Reading a nanobody interface, mutation by mutation

The target is a DUF2853 family protein from Flavobacteriaceae, possibly a single domain of it. Its binding site is mostly helical, with a few loop residues, and the binder is a 112-residue nanobody.

Target sequence: MSKLDEKVGQYIEDVTKIVDKPDIDLLRKIAESMGPSIYNSDANTVASSDEEELKRVRKNFLVGKLGMEDSDKLNIAINAVIEKYGKSNRNKHRVVVYYLLTKYFNKEQVFK

Starting nanobody: EVQLVESGGGLVQAGGSLRLSCVASGIEAEDHKLAWYRQPPGNERDWVATILGSKLKYADSVKGRFTVSRDNAKNTLYLQMNSLEPEDTATYYCWDVDMQIWGQGTLVTVSS

Folding the sequences together gives this model.
């Protein structure tokens, strides 16, 4: 079992708690795009209590990567994703956060 | 189009120094979480260093020998590598954590 398969398994577990039918192929594609950084704690989580990190998620991922128009509506989506992910989960996987946001805005084509 | 383009790799003797560059286009490098990774021949890509604003982090294997810096006017990230050893031989990659974009890599060969 590869290190990637172990991580994707963790991501599937988290996503299955949130949605009925996880898009496993998309989840794996997002994990693959992050490459070895998914094994590095400096880059593999999103600290939802860190306002500056959430601003970078909005500005650099949603606007920059997904091509969204920058507006306060993006914060609504980020907050919704954080709420759905996290009962007391302090270590939200970046792959899962990005997956949920990508699905929220129907931007799956960015990862094809 | 967002791109990261590494350069500055080459052949250097053990104990020597080399400075790598990563030129960013399509983003403002000072606003992004950026990192250096390296892939030794036949091995996985390993984390080297991260820069976010003025915050710097280094892998234990390179602390004290490698320094990351950024020139905002040139939109360029640098990796100054000193006291090089043969085990530092690798392809070095620039990575945008926020956008999930890799550069093409630049090869560093350290001869004994």
């Amino acid at each position: 079992m590869s290190k990637l398969d172990e991580k994707v398994g963790q991501y599937i577990e988290d996503v299955t708690k949130i949605v009925d039918k996880p898009d496993i192929d998309l989840l794996r594609k997002i994990a693959e795009s992050m490459g070895p950084s998914i094994y590095n704690s400096d880059a593999n989580t999103v600290a939802s209590s860190d306002e500056e990190e959430l601003k970078r998620v909005r500005k650099n991922f949603l606007v920059g990567k997904l091509g969204m128009e920058d507006s306060d509506k993006l914060n609504i989506a980020i907050n919704a994703v954080i709420e759905k992910y996290g009962k007391s989960n302090r270590n939200k996987h970046r792959v899962v956060v990005y997956y949920l946001l990508t699905k929220y805005f129907n931007k799956e084509q960015v990862f094809k | 189009e967002v791109q990261l383009v590494e350069s500055g790799g080459g052949l250097v003797q053990a104990g020597g120094s080399l400075r790598l560059s990563c030129v960013a286009s399509g983003i403002e490098a000072e606003d992004h979480k950026l990192a250096w990774y390296r892939q030794p021949p036949g091995n996985e890509r390993d984390w080297v260093a991260t820069i976010l604003g003025s915050k710097l982090k280094y892998a234990d294997s390179v602390k004290g020998r490698f320094t990351v810096s950024r020139d905002n006017a040139k939109n360029t990230l640098y990796l100054q590598m000193n006291s090089l050893e043969p085990e530092d031989t690798a392809t070095y990659y620039c990575w945008d954590v926020d956008m999930q974009i890799w550069g093409q890599g630049t090869l560093v060969t350290v001869s004994s």

All structures and binding outcomes here come from computation rather than experiment. Numbering runs sequentially along each chain, not by an antibody scheme. Each step mutates the nanobody and is compared with the reference, the best design so far.

Q: Does predicted binding get worse or better with p.Asp98Gly?

A: Worse. In CDR3, Asp98 forms a salt bridge with target Arg56 and hydrogen bonds with target Asn60 and Tyr98. Glycine has no side chain to offer this polar patch, and the variant cannot be placed reliably on the target.

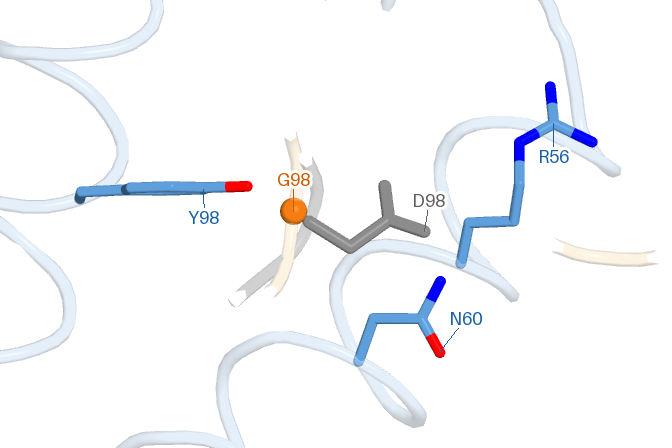
The p.Asp98Gly site with target Arg56, Asn60 and Tyr98, showing the old side chain in gray, the new in orange and target residues in blue. The close-ups each come from a single predicted structure, whose polar contacts are dashed; the text goes by what most predictions agree on, which may be fewer bonds.

Q: Does p.Leu52Glu/p.Asp98Val enhance binding?

A: No, it is predicted to reduce binding. CDR2's Leu52 rests against target Arg56 in the reference. Glutamate might pair with that arginine, but valine removes the charge at 98, and the resulting pose is uncertain. Neither mutation can be blamed alone.

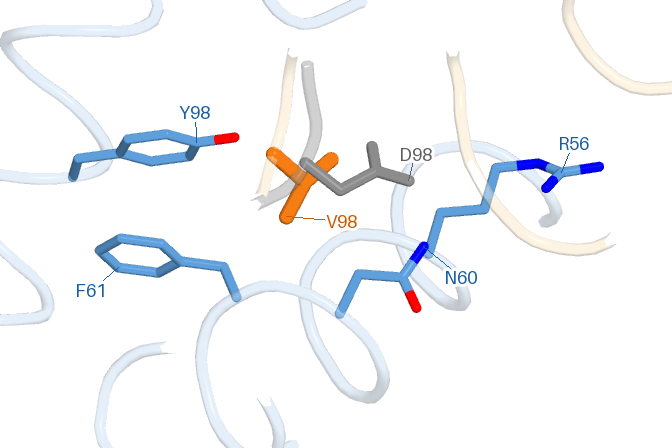
The p.Asp98Val site with target Arg56, Asn60, Phe61 and Tyr98.

Q: Verdict on p.Lys57Ser/p.Gln100Ile?

A: Strongly beneficial in the prediction, and this becomes the reference. In CDR2, Ser57 gives up lysine's salt bridge to target Asp42 and only grazes it. In CDR3, Ile100 keeps glutamine's contacts with target Met34 and Tyr98 and adds Ser33 and Phe111, while binder Trp102 now also meets target Met34. A hydrophobic side chain plausibly suits this largely nonpolar patch, though the step does not separate the mutations.

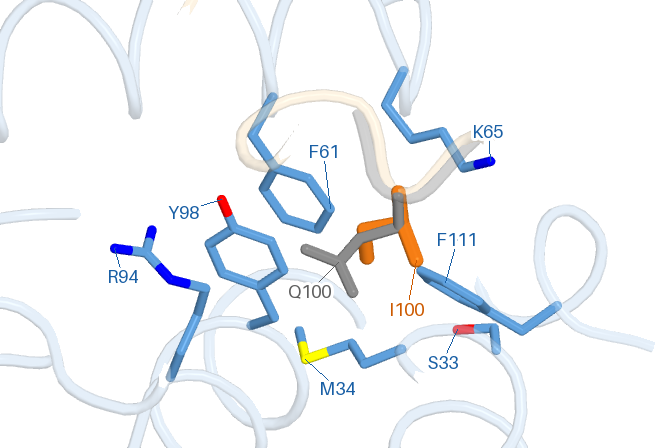
The p.Gln100Ile site with target Ser33, Met34, Phe61, Tyr98 and Phe111.

Q: Is binding likely to be worse or better with p.Lys33Arg?

A: Better, most likely, and the mutation is kept. In CDR1, arginine retains lysine's hydrogen bond to the backbone of target Asp42 and adds a salt bridge to target Glu53. That pairing apparently outweighs the nearby positive charges of target Arg56 and Arg94, and the loss of a hydrogen bond from binder Tyr37 to target Asn40.

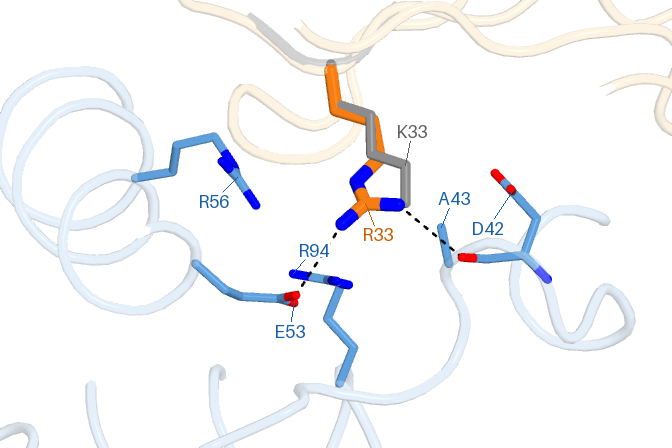
The p.Lys33Arg site with target Asp42, Glu53, Arg56 and Arg94.

Q: Does the p.Trp95Asn/p.Asp98Met variant strengthen binding?

A: No, modelled binding falls sharply. CDR3's Trp95 covers target Met34 and Ser37, whereas asparagine just brushes Ser37. In the current reference, Asp98 pairs with target Arg94 and hydrogen-bonds to target Asn60 and Tyr98; methionine merely lies against target Arg56 and Asn60. Either loss could matter.

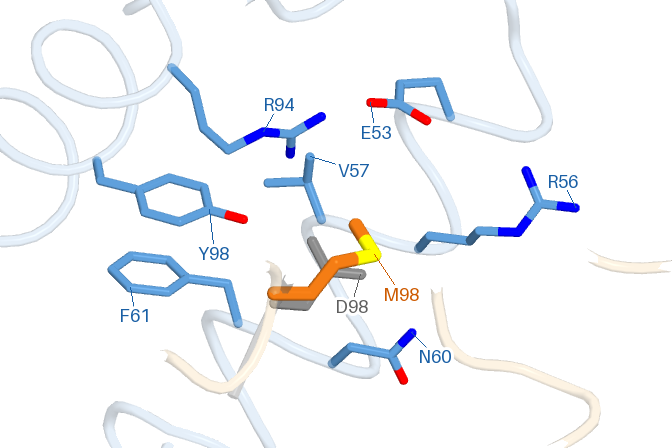
The p.Asp98Met site with target Arg56, Asn60, Arg94 and Tyr98.

Q: What is the verdict on p.Asp31Leu?

A: Very detrimental, by prediction. CDR1's Asp31 makes a salt bridge with target Lys59 in this reference, and its backbone hydrogen-bonds to target Asn60. The leucine variant has no dependable pose, perhaps because a greasy side chain suits this polar spot poorly.

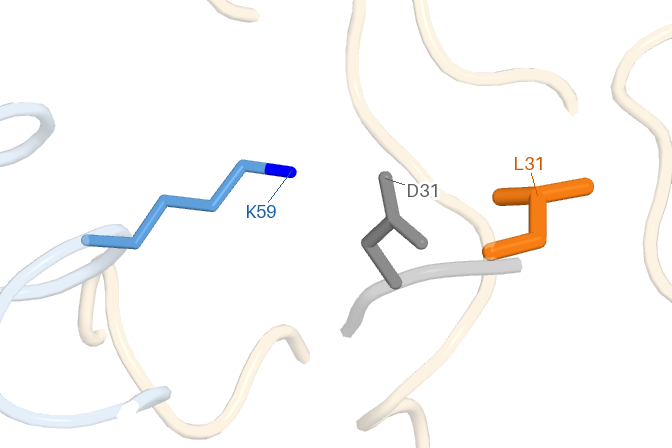
The p.Asp31Leu variant laid onto the earlier design's pose, with target Lys59.

Q: Should binding get worse or better with p.Leu34Ile?

A: Better, according to the prediction, so it joins the reference. Neither side chain makes steady contact with the target from this CDR1 position, so contacts do not explain the gain. An indirect effect on the loop's shape is possible.

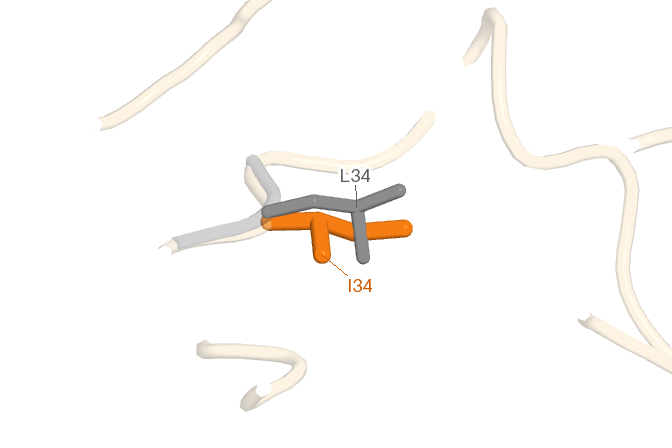
The p.Leu34Ile site, with no target residue close enough to draw.

Q: Does p.Met99Asp enhance binding to the target?

A: No, it is expected to reduce binding greatly. CDR3's Met99 lies along target Gly64 and Lys65, with a backbone hydrogen bond to the lysine. Aspartate might seem a good partner for lysine, yet no trustworthy complex emerges. Methionine's long nonpolar chain is probably what fits here.

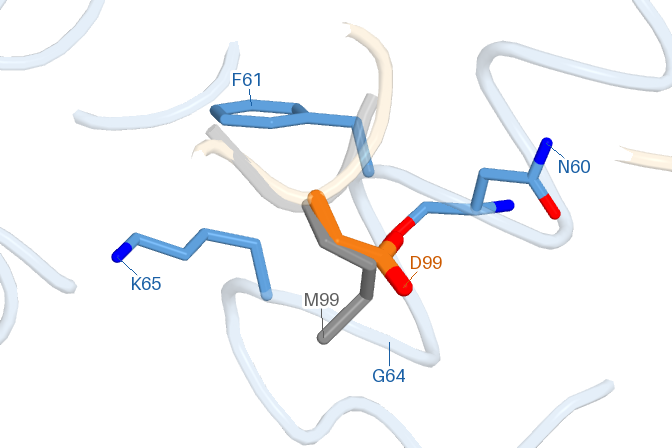
The p.Met99Asp site with target Asn60, Phe61, Gly64 and Lys65.

Q: Verdict on p.His32Met/p.Ile100Ser?

A: Heavily detrimental in the model, with an uncertain pose. CDR1's His32 hydrogen-bonds to target Asn60, and Ile100 nestles among target Ser33, Met34, Phe61, Tyr98 and Phe111. Methionine is a poor hydrogen bonder and serine is small and polar, so both mutations may contribute.

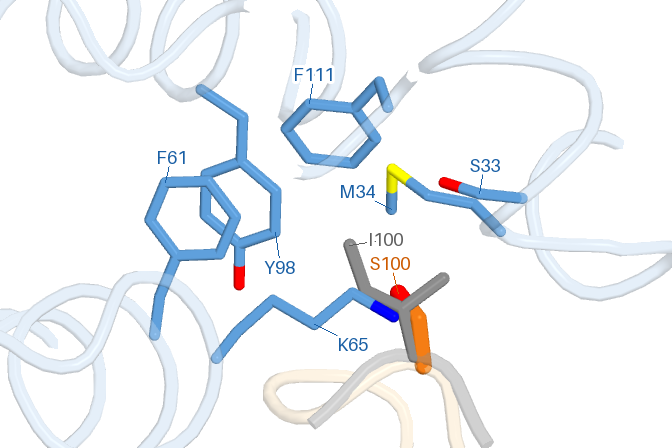
The p.Ile100Ser site with target Ser33, Met34, Phe61, Tyr98 and Phe111.

Q: Does binding get worse or better with p.Asp98Asn?

A: Worse, most likely. Asparagine keeps a hydrogen bond to target Tyr98 and finds another to target Glu53, but loses the one to Asn60 and the salt bridge to Arg94. Since the side chains are nearly the same size, the negative charge seems to matter.

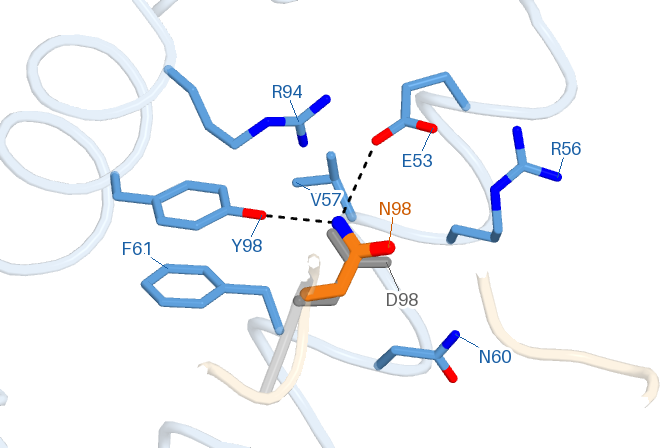
The p.Asp98Asn site with target Glu53, Asn60, Arg94 and Tyr98.

Q: Does p.Ser57Thr improve binding?

A: No, predicted binding is about the same, and serine stays. Both residues only skim target Asp42, so the added methyl group seems to have little to act on.

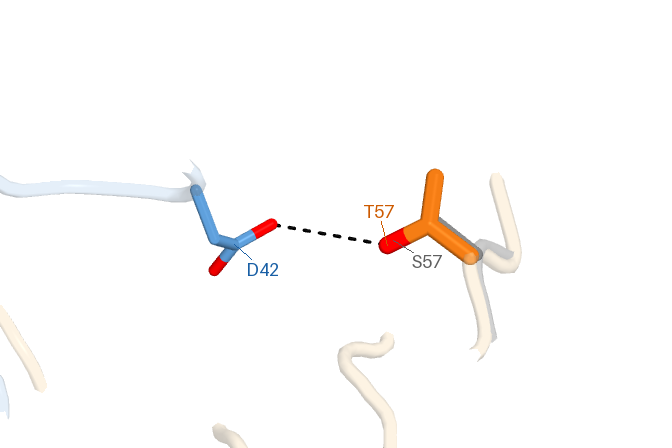
The p.Ser57Thr site with target Asp42.

Q: And the verdict on p.Ser57Asn?

A: Neutral, as computed, so the reference stands. Asparagine makes the same marginal contact with target Asp42. This position appears to accept small polar residues interchangeably.

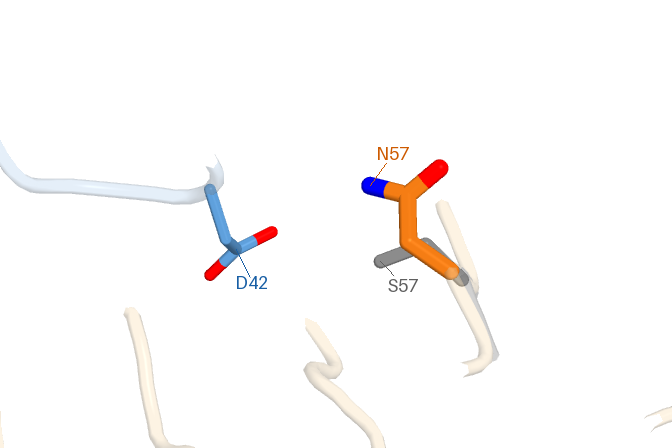
The p.Ser57Asn site with target Asp42.

Q: Is binding expected to get worse or better with p.Asp98Gln?

A: Much worse, in the prediction, and the binder's placement becomes doubtful. Glutamine is uncharged and longer than aspartate, so it cannot form the salt bridge to target Arg94 and may fit poorly between target Asn60 and Tyr98.

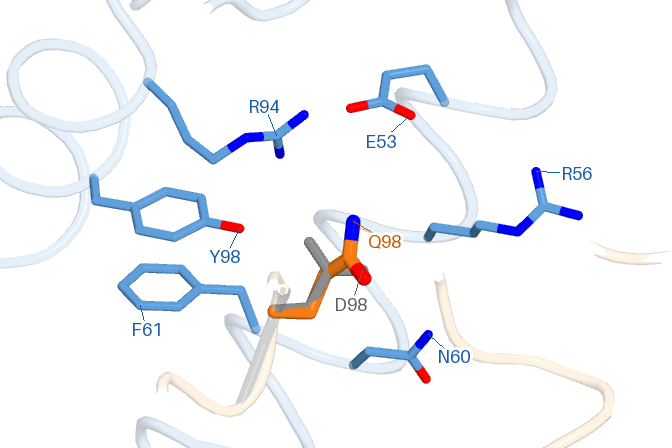
The p.Asp98Gln site with target Asn60, Arg94 and Tyr98.

Q: Does the p.Arg33Trp variant enhance binding?

A: No, it markedly reduces modelled binding. Tryptophan leans on target Asp42 but gives up the salt bridge to target Glu53. Binder Thr50 also loses its hold on Asp42, and binder Val97 parts from target Ala43, suggesting that the bulky ring disturbs its neighbors.

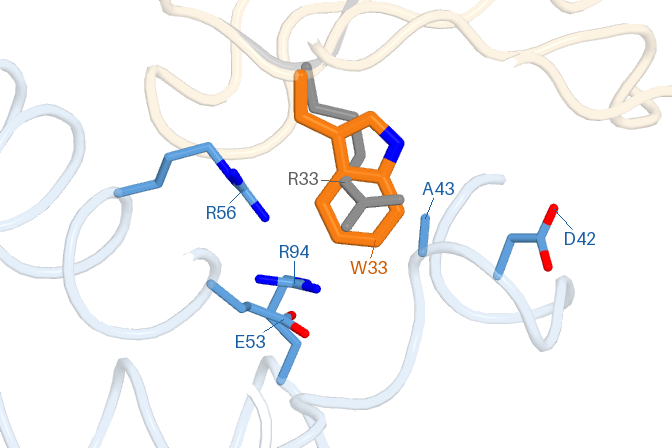
The p.Arg33Trp site with target Asp42, Ala43 and Glu53.

Q: Verdict on p.Thr50Lys?

A: Predicted to be strongly detrimental. CDR2's Thr50 sits against target Asp42 and hydrogen-bonds to it. Lysine forms a salt bridge instead, but binder Trp47 loses contact with Asp42, as does binder Val97 with target Ala43. The longer chain probably spoils a close fit.

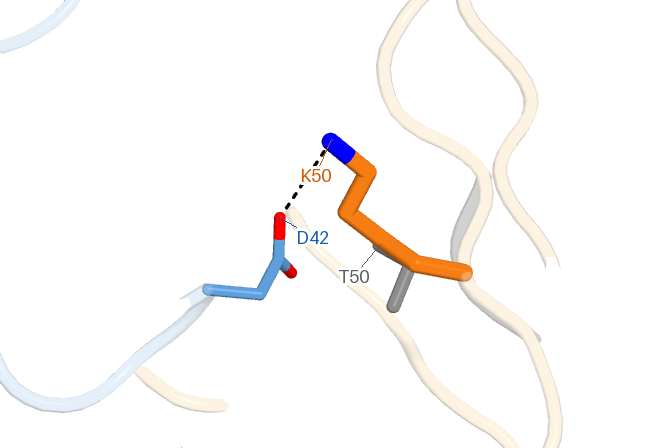
The p.Thr50Lys site with target Asp42.

Q: Does binding get worse or better with p.Asp31Asn?

A: Most likely neither, and aspartate stays. Both residues hydrogen-bond to target Asn60 through their backbone. Set beside the leucine result, this suggests that position 31 needs polarity more than charge.

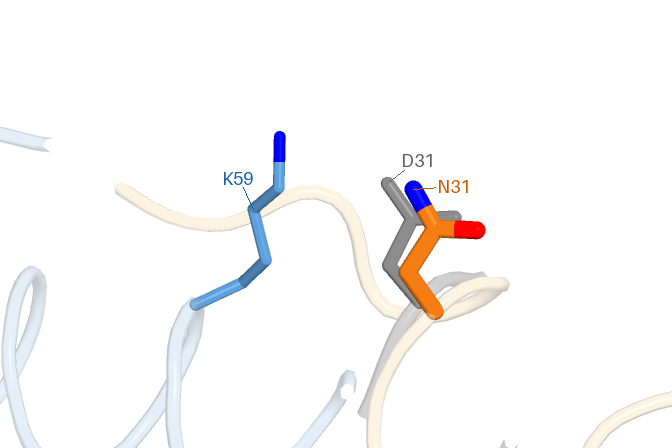
The p.Asp31Asn site with target Lys59.

Q: Does p.Thr50Arg/p.Leu52Tyr strengthen binding?

A: No, computed binding is far weaker. Arg50 trades threonine's hydrogen bond for a salt bridge with target Asp42, and Tyr52 adds hydrogen bonds to target Glu52 and Arg56. However, binder Asp98 and Trp102 lose their hydrogen bonds to target Asn60 and Ser33, respectively. The larger residues may shift the whole binder, though their separate effects are unknown.

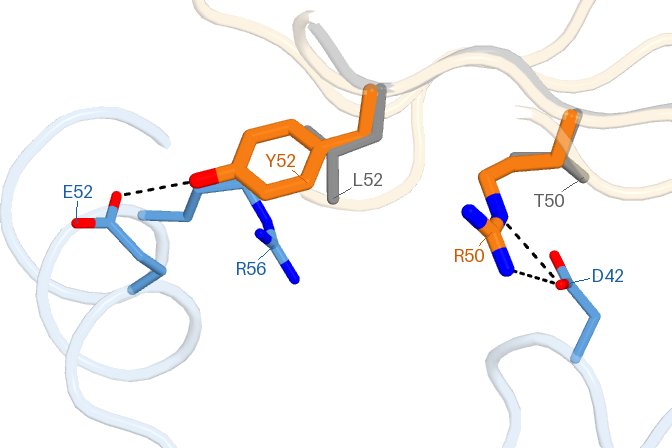
The p.Thr50Arg/p.Leu52Tyr sites with target Asp42, Glu52 and Arg56.

Q: What is the verdict on p.Thr50Val?

A: Highly detrimental, in the model. Valine matches threonine's shape but lacks its hydroxyl, and it touches target Asn40 instead of bonding to Asp42. Binder Glu44 also loses its salt bridge to target Lys3, and binder Trp47 and Trp95 lose contacts. Position 50 seems to need both small size and a hydrogen bond donor.

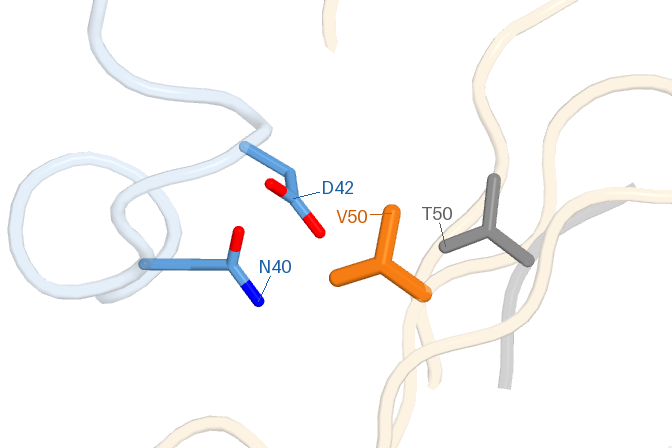
The p.Thr50Val site with target Asn40 and Asp42.

The best design carries p.Lys33Arg/p.Leu34Ile/p.Lys57Ser/p.Gln100Ile. It is predicted to bind far better than the starting nanobody, with a confidently modelled interface.

Final nanobody: EVQLVESGGGLVQAGGSLRLSCVASGIEAEDHRIAWYRQPPGNERDWVATILGSKLSYADSVKGRFTVSRDNAKNTLYLQMNSLEPEDTATYYCWDVDMIIWGQGTLVTVSS

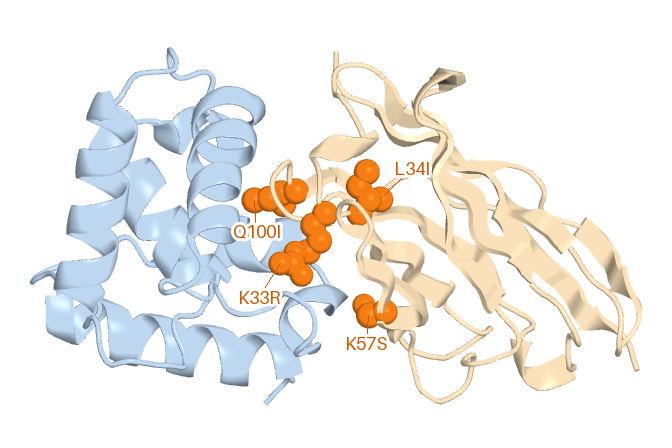
The whole final complex, with the target pale blue, the binder pale orange and side chains that differ from the start as orange spheres.

Against this target, the predictions favor a CDR3 that combines hydrophobic contact with a well-placed charge. Binder Asp98 pairs with target Arg94 and bonds to Asn60 and Tyr98, and every variant replacing it fares worse. Binder Met99 lies along target Gly64 and Lys65. Binder Trp95 and Ile100, though changed only in paired mutations, appear to suit the patch around target Met34, alongside framework Trp102.

Elsewhere on the binder, they favor Arg33 reaching target Glu53, Thr50 bonding to target Asp42, a small polar residue at 31, and isoleucine at 34. His32 supplies a further bond to target Asn60, while position 57 tolerates serine, threonine or asparagine. The predictions argue against removing the charge at 98, putting aspartate at 99, leucine at 31 or tryptophan at 33, and either lengthening the side chain at 50 or removing its hydroxyl, even when the change promises a new salt bridge.